# Reading the interface between a minibinder and a PTS transporter

The target comes from the PTS system transporter subunit IIABC of Bacillota, and may be a single domain of it: MKNKYEDVAQLIIDGLGGKDNIIDLTHCMTRLRFILKDEKKVNADKLKSIDKVVGVNSTSTQYQVIIGNEVGVVFNAIINKGINTTGDIKSDIKTKIKKIVF

The starting design is a minibinder of 93 residues: GGSPSFEVDAAFPSKNVKKILAKVKEVMEIVRDQLEKFGFPADEVEKEILKEAKKRPVKKINVLVFDKYGILNLTVEFRDGSILEFDAIIPLN

The site spans several target strands and their loops. It offers a hydrophobic patch at V54, G55 and I66, a polar stretch from N57 to T61, and the positive charges of R31 and R33 beside T30. The binder meets it mostly with strands 2, 3 and 4.

All structures and binding effects here are computed predictions, and none comes from an experiment. Each round makes replacements in the working design, the best so far, and is judged against it.

## Strands 2 to 4 against the target's sheet

What happens when L74Q and T75Q put two glutamines in strand 3? Both original residues hydrogen-bond to the target's R31, L74 through its backbone. The pair is predicted to weaken binding greatly, and the binder can no longer be placed reliably. Losing a hydrophobic leucine and a strand-favoring threonine may unsettle the strand, though their effects cannot be separated.

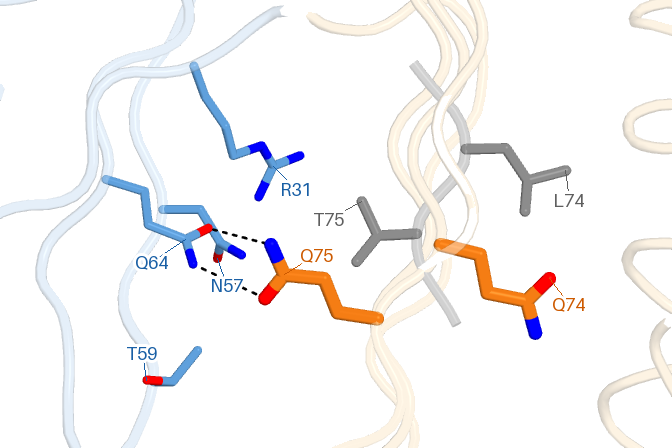
L74Q and T75Q near target R31, N57, T59 and Q64, with old side chains gray, new ones orange and target residues blue. Each close-up shows one of several predicted models, with close polar atoms joined by dashes; the description keeps to bonds found in a majority of the models.

How does L74D fare alongside G39I and F40I? Of the three original residues, only L74 keeps a steady contact, its backbone bond to target R31. The modelled interface deteriorates sharply, leaving no dependable binding position. Position 74 has now turned polar twice with the same result, which suggests that leucine supports the fold, although neither round tests it alone.

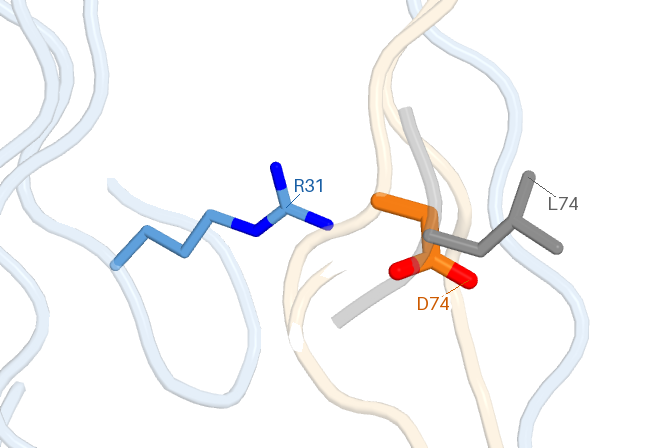
L74D beside target R31, with the variant laid onto the earlier design's pose.

What do F66M, S82T and A88W do together? F66 in strand 2 covers target V54, G55 and I66; in strand 4, S82 has no steady partner and A88 grazes target M29. The combination is predicted to impair binding severely, and the binder's placement becomes uncertain. Losing the flat ring over the hydrophobic patch could explain this, as could crowding by tryptophan.

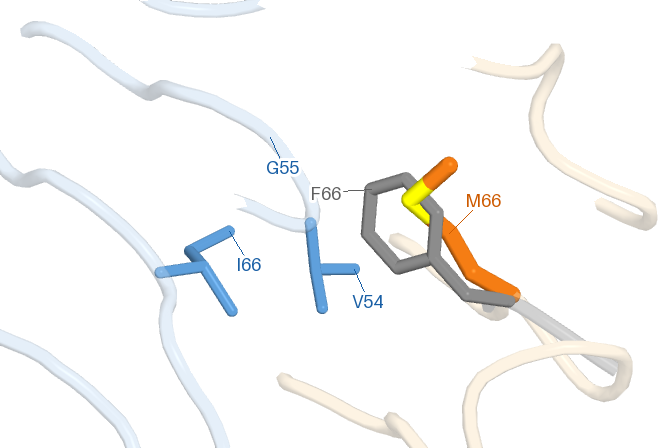
F66M over target V54, G55 and I66, with the variant superimposed on the earlier pose.

What comes of I83L, at a strand 4 residue that rests against target T59? It is predicted to strengthen binding and enters the working design. L83 keeps that contact, reaches target Q62 and forms a backbone hydrogen bond with target K94. Leucine branches farther from the backbone than isoleucine, which may fit this loop better.

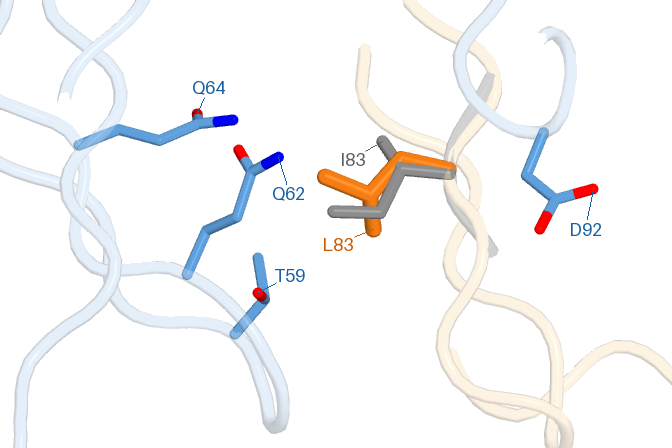
I83L among target T59, Q62, Q64 and D92, with the old binder laid onto the new pose.

How about R56K, E85D and I89K? Loop residue R56 lies near the like charge of target K94. E85 forms salt bridges with target R31 and R33 and hydrogen bonds with Q64 and the K94 to K96 stretch, while I89 lies against target M29, T30, G68 and N69. The modelled interface deteriorates greatly. D85 keeps both salt bridges, but K56 has no steady partner, K89 loses target G68, and the binder's D87 stops leaning on target T30. A positive charge at the formerly hydrophobic position 89 is a plausible cause.

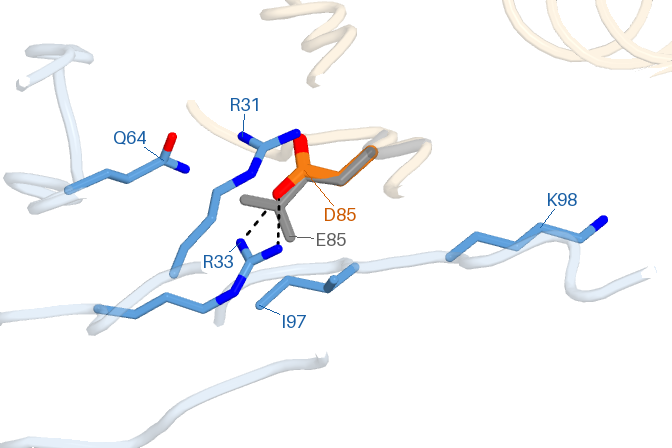
E85D near target R31, R33, Q64 and K98, with the old binder laid onto the new pose.

What if R56K comes with S82T and A88S? R56 again starts near target K94, while S82 brushes target D92 and A88 brushes target M29 and K98. This set is predicted to weaken binding. K56 loses the like-charge encounter, T82 settles against target D92, and S88 bonds to the backbone of target K98. These seemingly favorable changes do not explain the result.

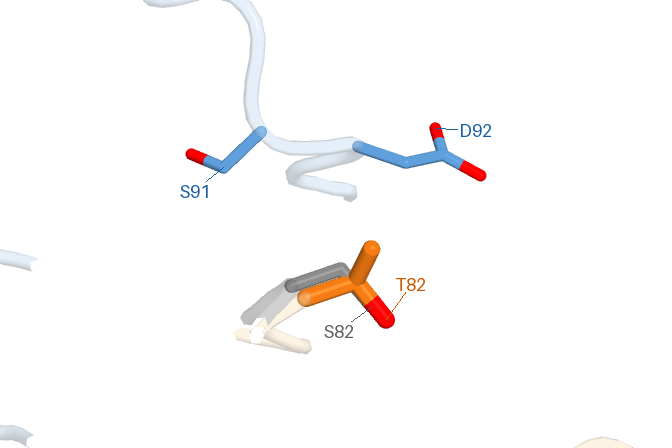
S82T beside target S91 and D92.

## The polar loop and the arginines

What does L64Y do in strand 2, where leucine touches target N57? It is predicted to impair binding. Tyrosine keeps the contact, and the binder's N62 gains a hydrogen bond to the same residue. The contacts show no obvious cost, though the larger ring may fit less comfortably.

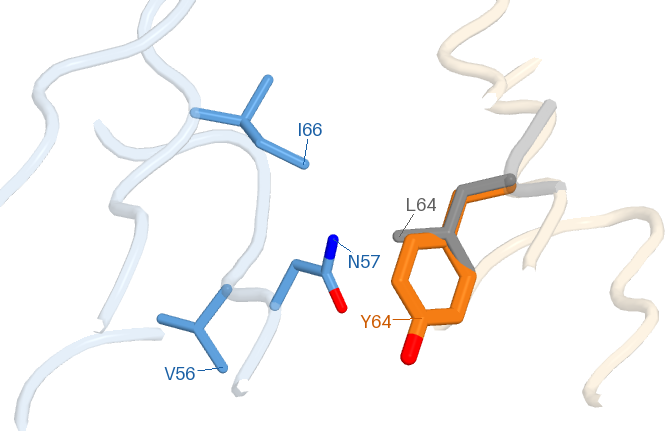
L64Y near target V56, N57 and I66.

How does the design respond to K60R, E77V and D87L? K60 bonds to the backbone of target S58, and E77 to target S60. D87 hydrogen-bonds to target T30, forms a salt bridge with target R31 and pairs its backbone with target K96 and K98. The trio is predicted to weaken binding drastically, and no reliable complex emerges. Valine and leucine cannot replace the polar bonds of two carboxylates, a likely reason.

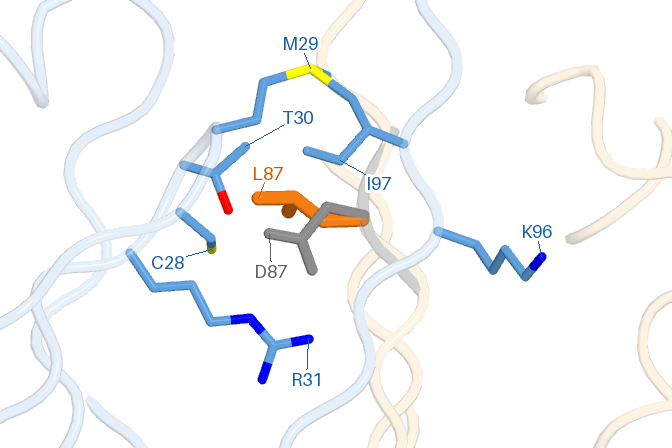
D87L near target C28, M29, T30 and R31, with the variant laid onto the earlier pose.

What happens when E85D is paired with F40I and P57L? E85 bridges the target's R31 and R33; in the binder's loops, F40 touches target K98 and P57 has no steady partner. Predicted binding is essentially unchanged, so the working design stays. D85 holds both salt bridges but gives up its hydrogen bonds, and neither loop residue engages the target. The shorter acid appears tolerable, adding to the suspicion around I89K earlier.

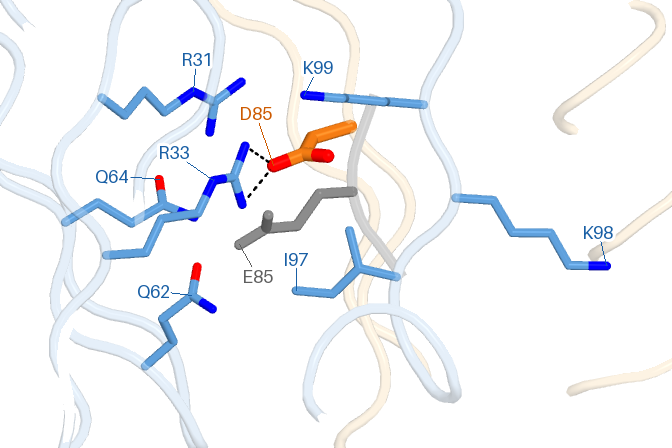
E85D facing target R31, R33, Q62 and Q64.

What does D87W do alone, replacing the aspartate that bonds to target T30 and R31? The modelled interface deteriorates severely, with no trustworthy placement of the binder. This position probably needs a small acid, and tryptophan brings bulk without the charge.

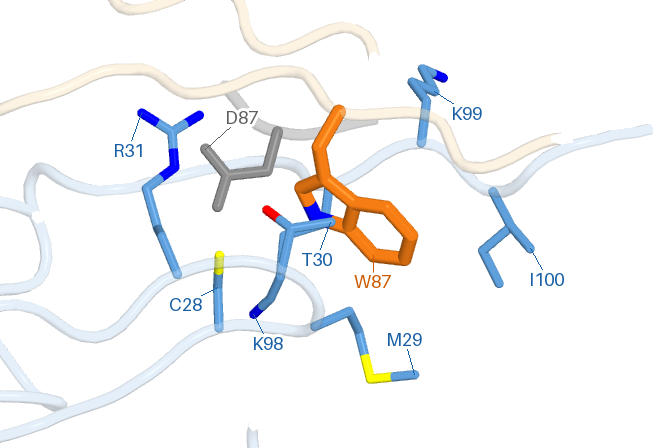
D87W among target M29, T30, R31, K98 and I100.

And E77S, where the strand 3 glutamate touches target T59 and bonds to both the backbone and side chain of target S60? It is predicted to weaken binding. Serine only skims target T59 and loses the bonds, although the binder's K59 now touches target S60. Serine is probably too short to hold this loop.

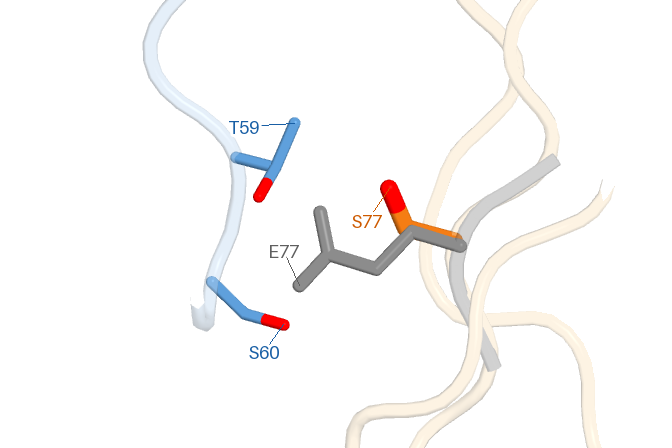
E77S beside target T59 and S60.

## Around the target's V54 and T30

What follows from Y69I, at a loop residue lying against target V54? It is predicted to impair binding. Isoleucine still meets that valine, but the binder's G2, L64 and F66 lose contacts with target V54, N57 and G55, respectively. The aromatic ring may help seat this whole edge of the binder.

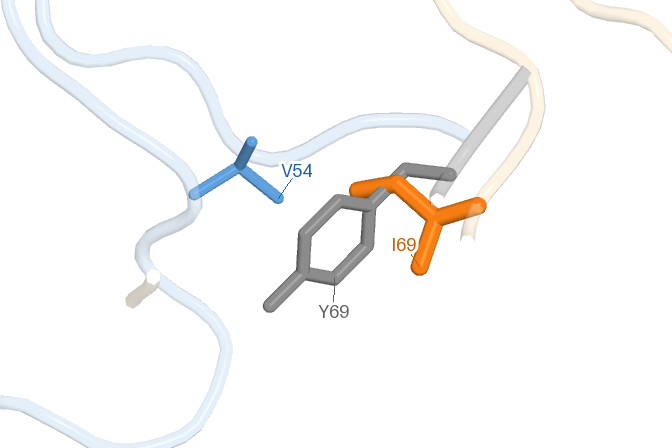
Y69I beside target V54.

What about E48I with N73V? E48 in helix 2 forms a salt bridge with target K96, and N73 in strand 3 bonds to target T30 and leans on target R31. The pair is predicted to improve binding greatly, and both replacements join I83L in the working design. I48 just grazes target I97, while V73 keeps the contact with target R31 without the hydrogen bond. The binder's T75 gains a bond to target N57, and its I89 leaves target M29. Valine favors strands and may suit the arginine's hydrocarbon stem, but neither replacement can take sole credit.

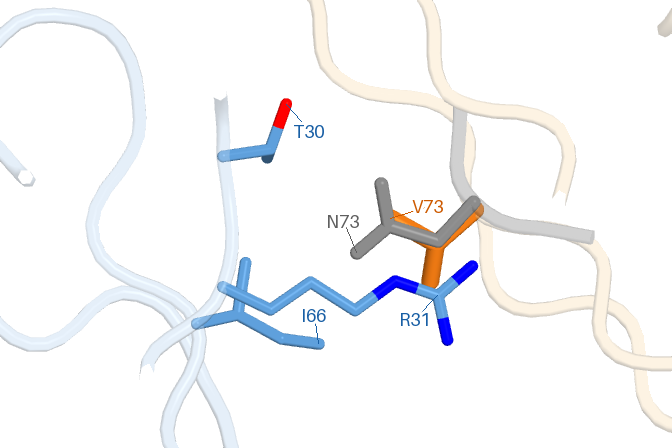
N73V near target T30, R31 and I66.

How do R56V and I71P play out? R56 now has no steady partner, and I71 in strand 3 sits against target V54. The modelled interface deteriorates sharply and the binder shifts. P71 touches target V54 and G68, V56 stays unengaged, and the binder's F40 and P41 reach target F102, but its G2, L64 and F66 all lose contacts. Proline lacks a backbone amide hydrogen and may distort the strand.

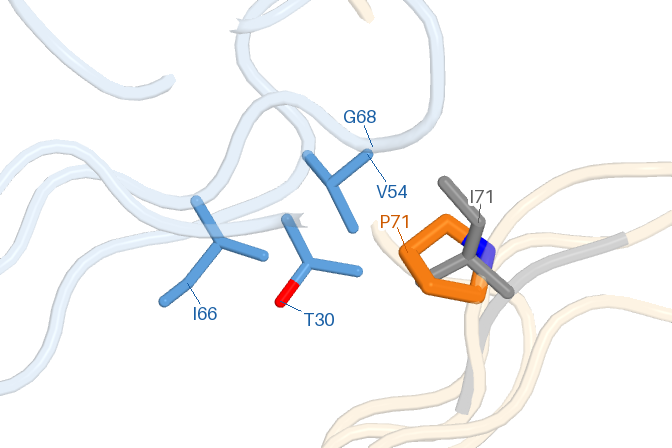
I71P near target T30, V54, I66 and G68, with the old binder laid onto the new pose.

What is the effect of F66R with E77D? F66 covers the target's hydrophobic patch, and E77 bonds to target S60. Together they are predicted to weaken binding. D77 preserves those bonds, whereas R66 touches target V54 and bonds to its backbone but abandons target G55 and I66. Nearby contacts also rearrange. Uncovering the patch seems the likelier cost.

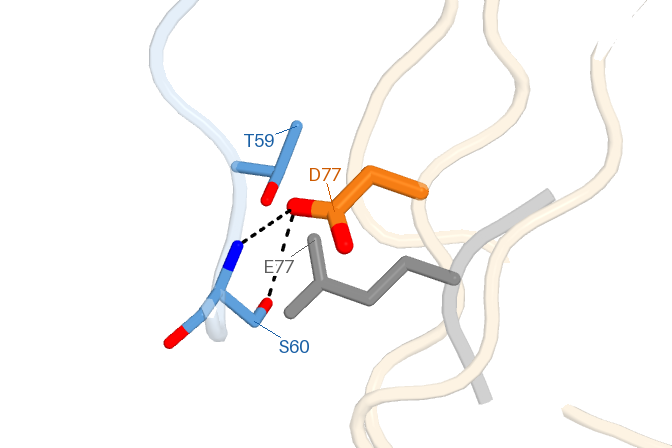
E77D beside target T59 and S60.

What do G1M, F38E and I90W bring? G1 pairs its backbone with target K48 and V53, F38 in helix 1 brushes target K99, and I90 in strand 4 touches target V101. They are predicted to impair binding. M1 loses the backbone bonds, E38 has no steady partner, and W90 only skims target F102. A new backbone bond from the binder's F86 to target R31 apparently does not compensate. Glycine's flexibility may matter at the terminus, though any of the three could contribute.

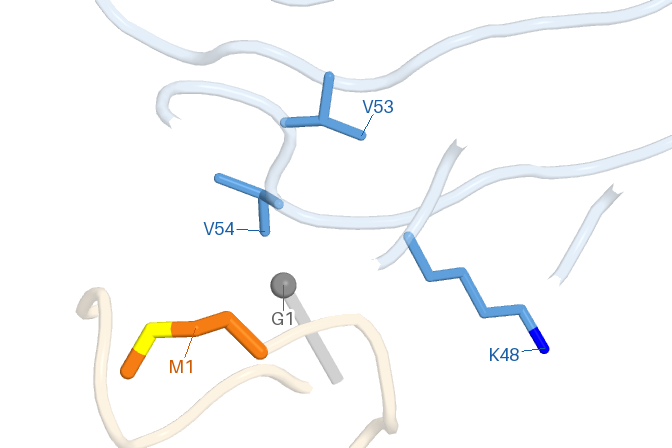
G1M near target K48, V53 and V54.

How does I71L fare, swapping one isomer for another against target V54? The modelled interface deteriorates. Leucine keeps that contact and adds target T30, while the binder's S82 loses target D92. Isoleucine's stronger preference for strands could account for both this result and the one with proline.

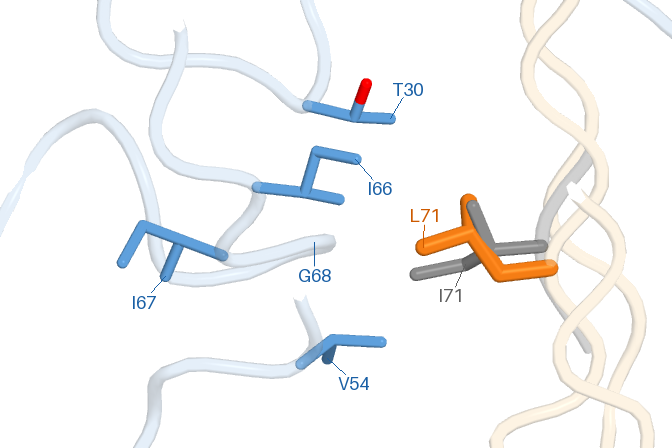
I71L among target T30, V54, I66 and G68.

## The acidic residues of strands 3 and 4

What happens with A10S, E77D and E85G? A10 in strand 1 has no steady target contact, E77 bonds to target S60, and E85 engages target R31, R33 and Q64. The set is predicted to strengthen binding, and all three enter the working design. S10 remains unengaged, and D77 keeps its bonds to target S60, which gains another from the binder's K59. G85 gives up the salt bridges and merely grazes target R31 and T95. Those bridges appear dispensable here, but the source of the gain is unresolved.

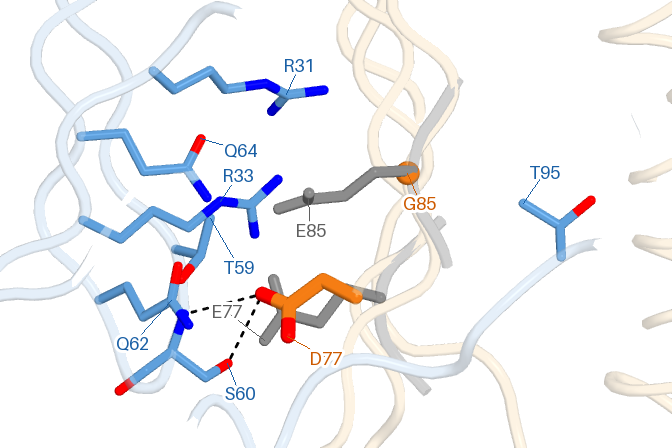
E85G and E77D near target R31, R33, T59, S60 and Q64.

What do S82I and D87R do in strand 4? S82 now rests on target I93, and D87 still bonds to target T30 and R31. The pair is predicted to impair binding severely, leaving the binder without a reliable position. Arginine would face a like charge at target R31, a likely cause given the other replacements of D87.

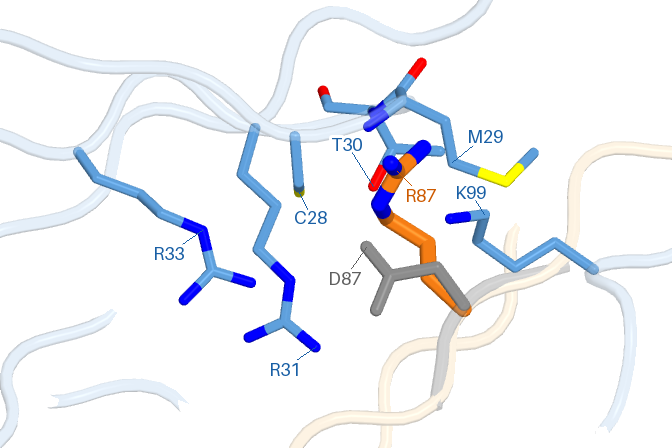
D87R near target M29, T30, R31 and R33, with the variant laid onto the earlier pose.

## The whole interface

The best design carries A10S, E48I, N73V, E77D, I83L and E85G, and its confidently modelled complex is predicted to bind far better than the start: GGSPSFEVDSAFPSKNVKKILAKVKEVMEIVRDQLEKFGFPADEVEKIILKEAKKRPVKKINVLVFDKYGILVLTVDFRDGSLLGFDAIIPLN

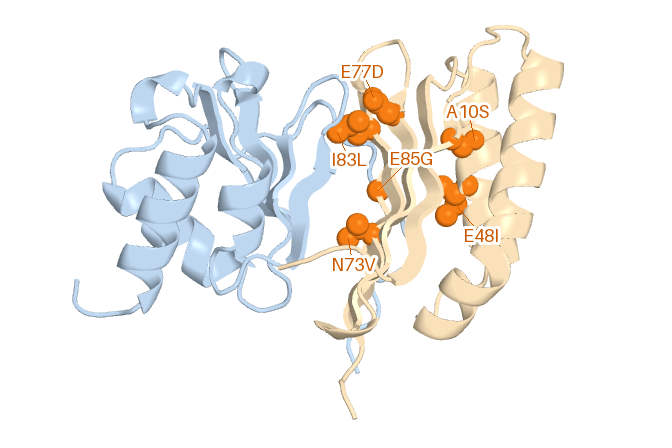
The final complex, with the target pale blue, the binder pale orange and side chains that differ from the start as orange spheres.

The predictions most clearly favor aspartate at binder position 87, facing target T30 and R31. They also favor an acid at 77 to hydrogen-bond with target S60, whereas the acid at 85 appears optional. Beside target R31, the preferred strand carries V73, L74 and T75, with the valine tested only alongside I48.

Over the target's V54 patch, the predictions favor aromatic rings at binder positions 66 and 69, isoleucine at 71 and perhaps glycine at the terminus. Leucine suits position 64 against target N57 and position 83 against target T59 and Q62, and position 89 probably prefers a hydrophobic side chain. They argue against bulk or positive charge at 87, serine at 77 and tyrosine at 64. With less certainty, because these replacements come in groups, they also disfavor polar residues at 74, proline at 71 and positive charge at 66 or 89.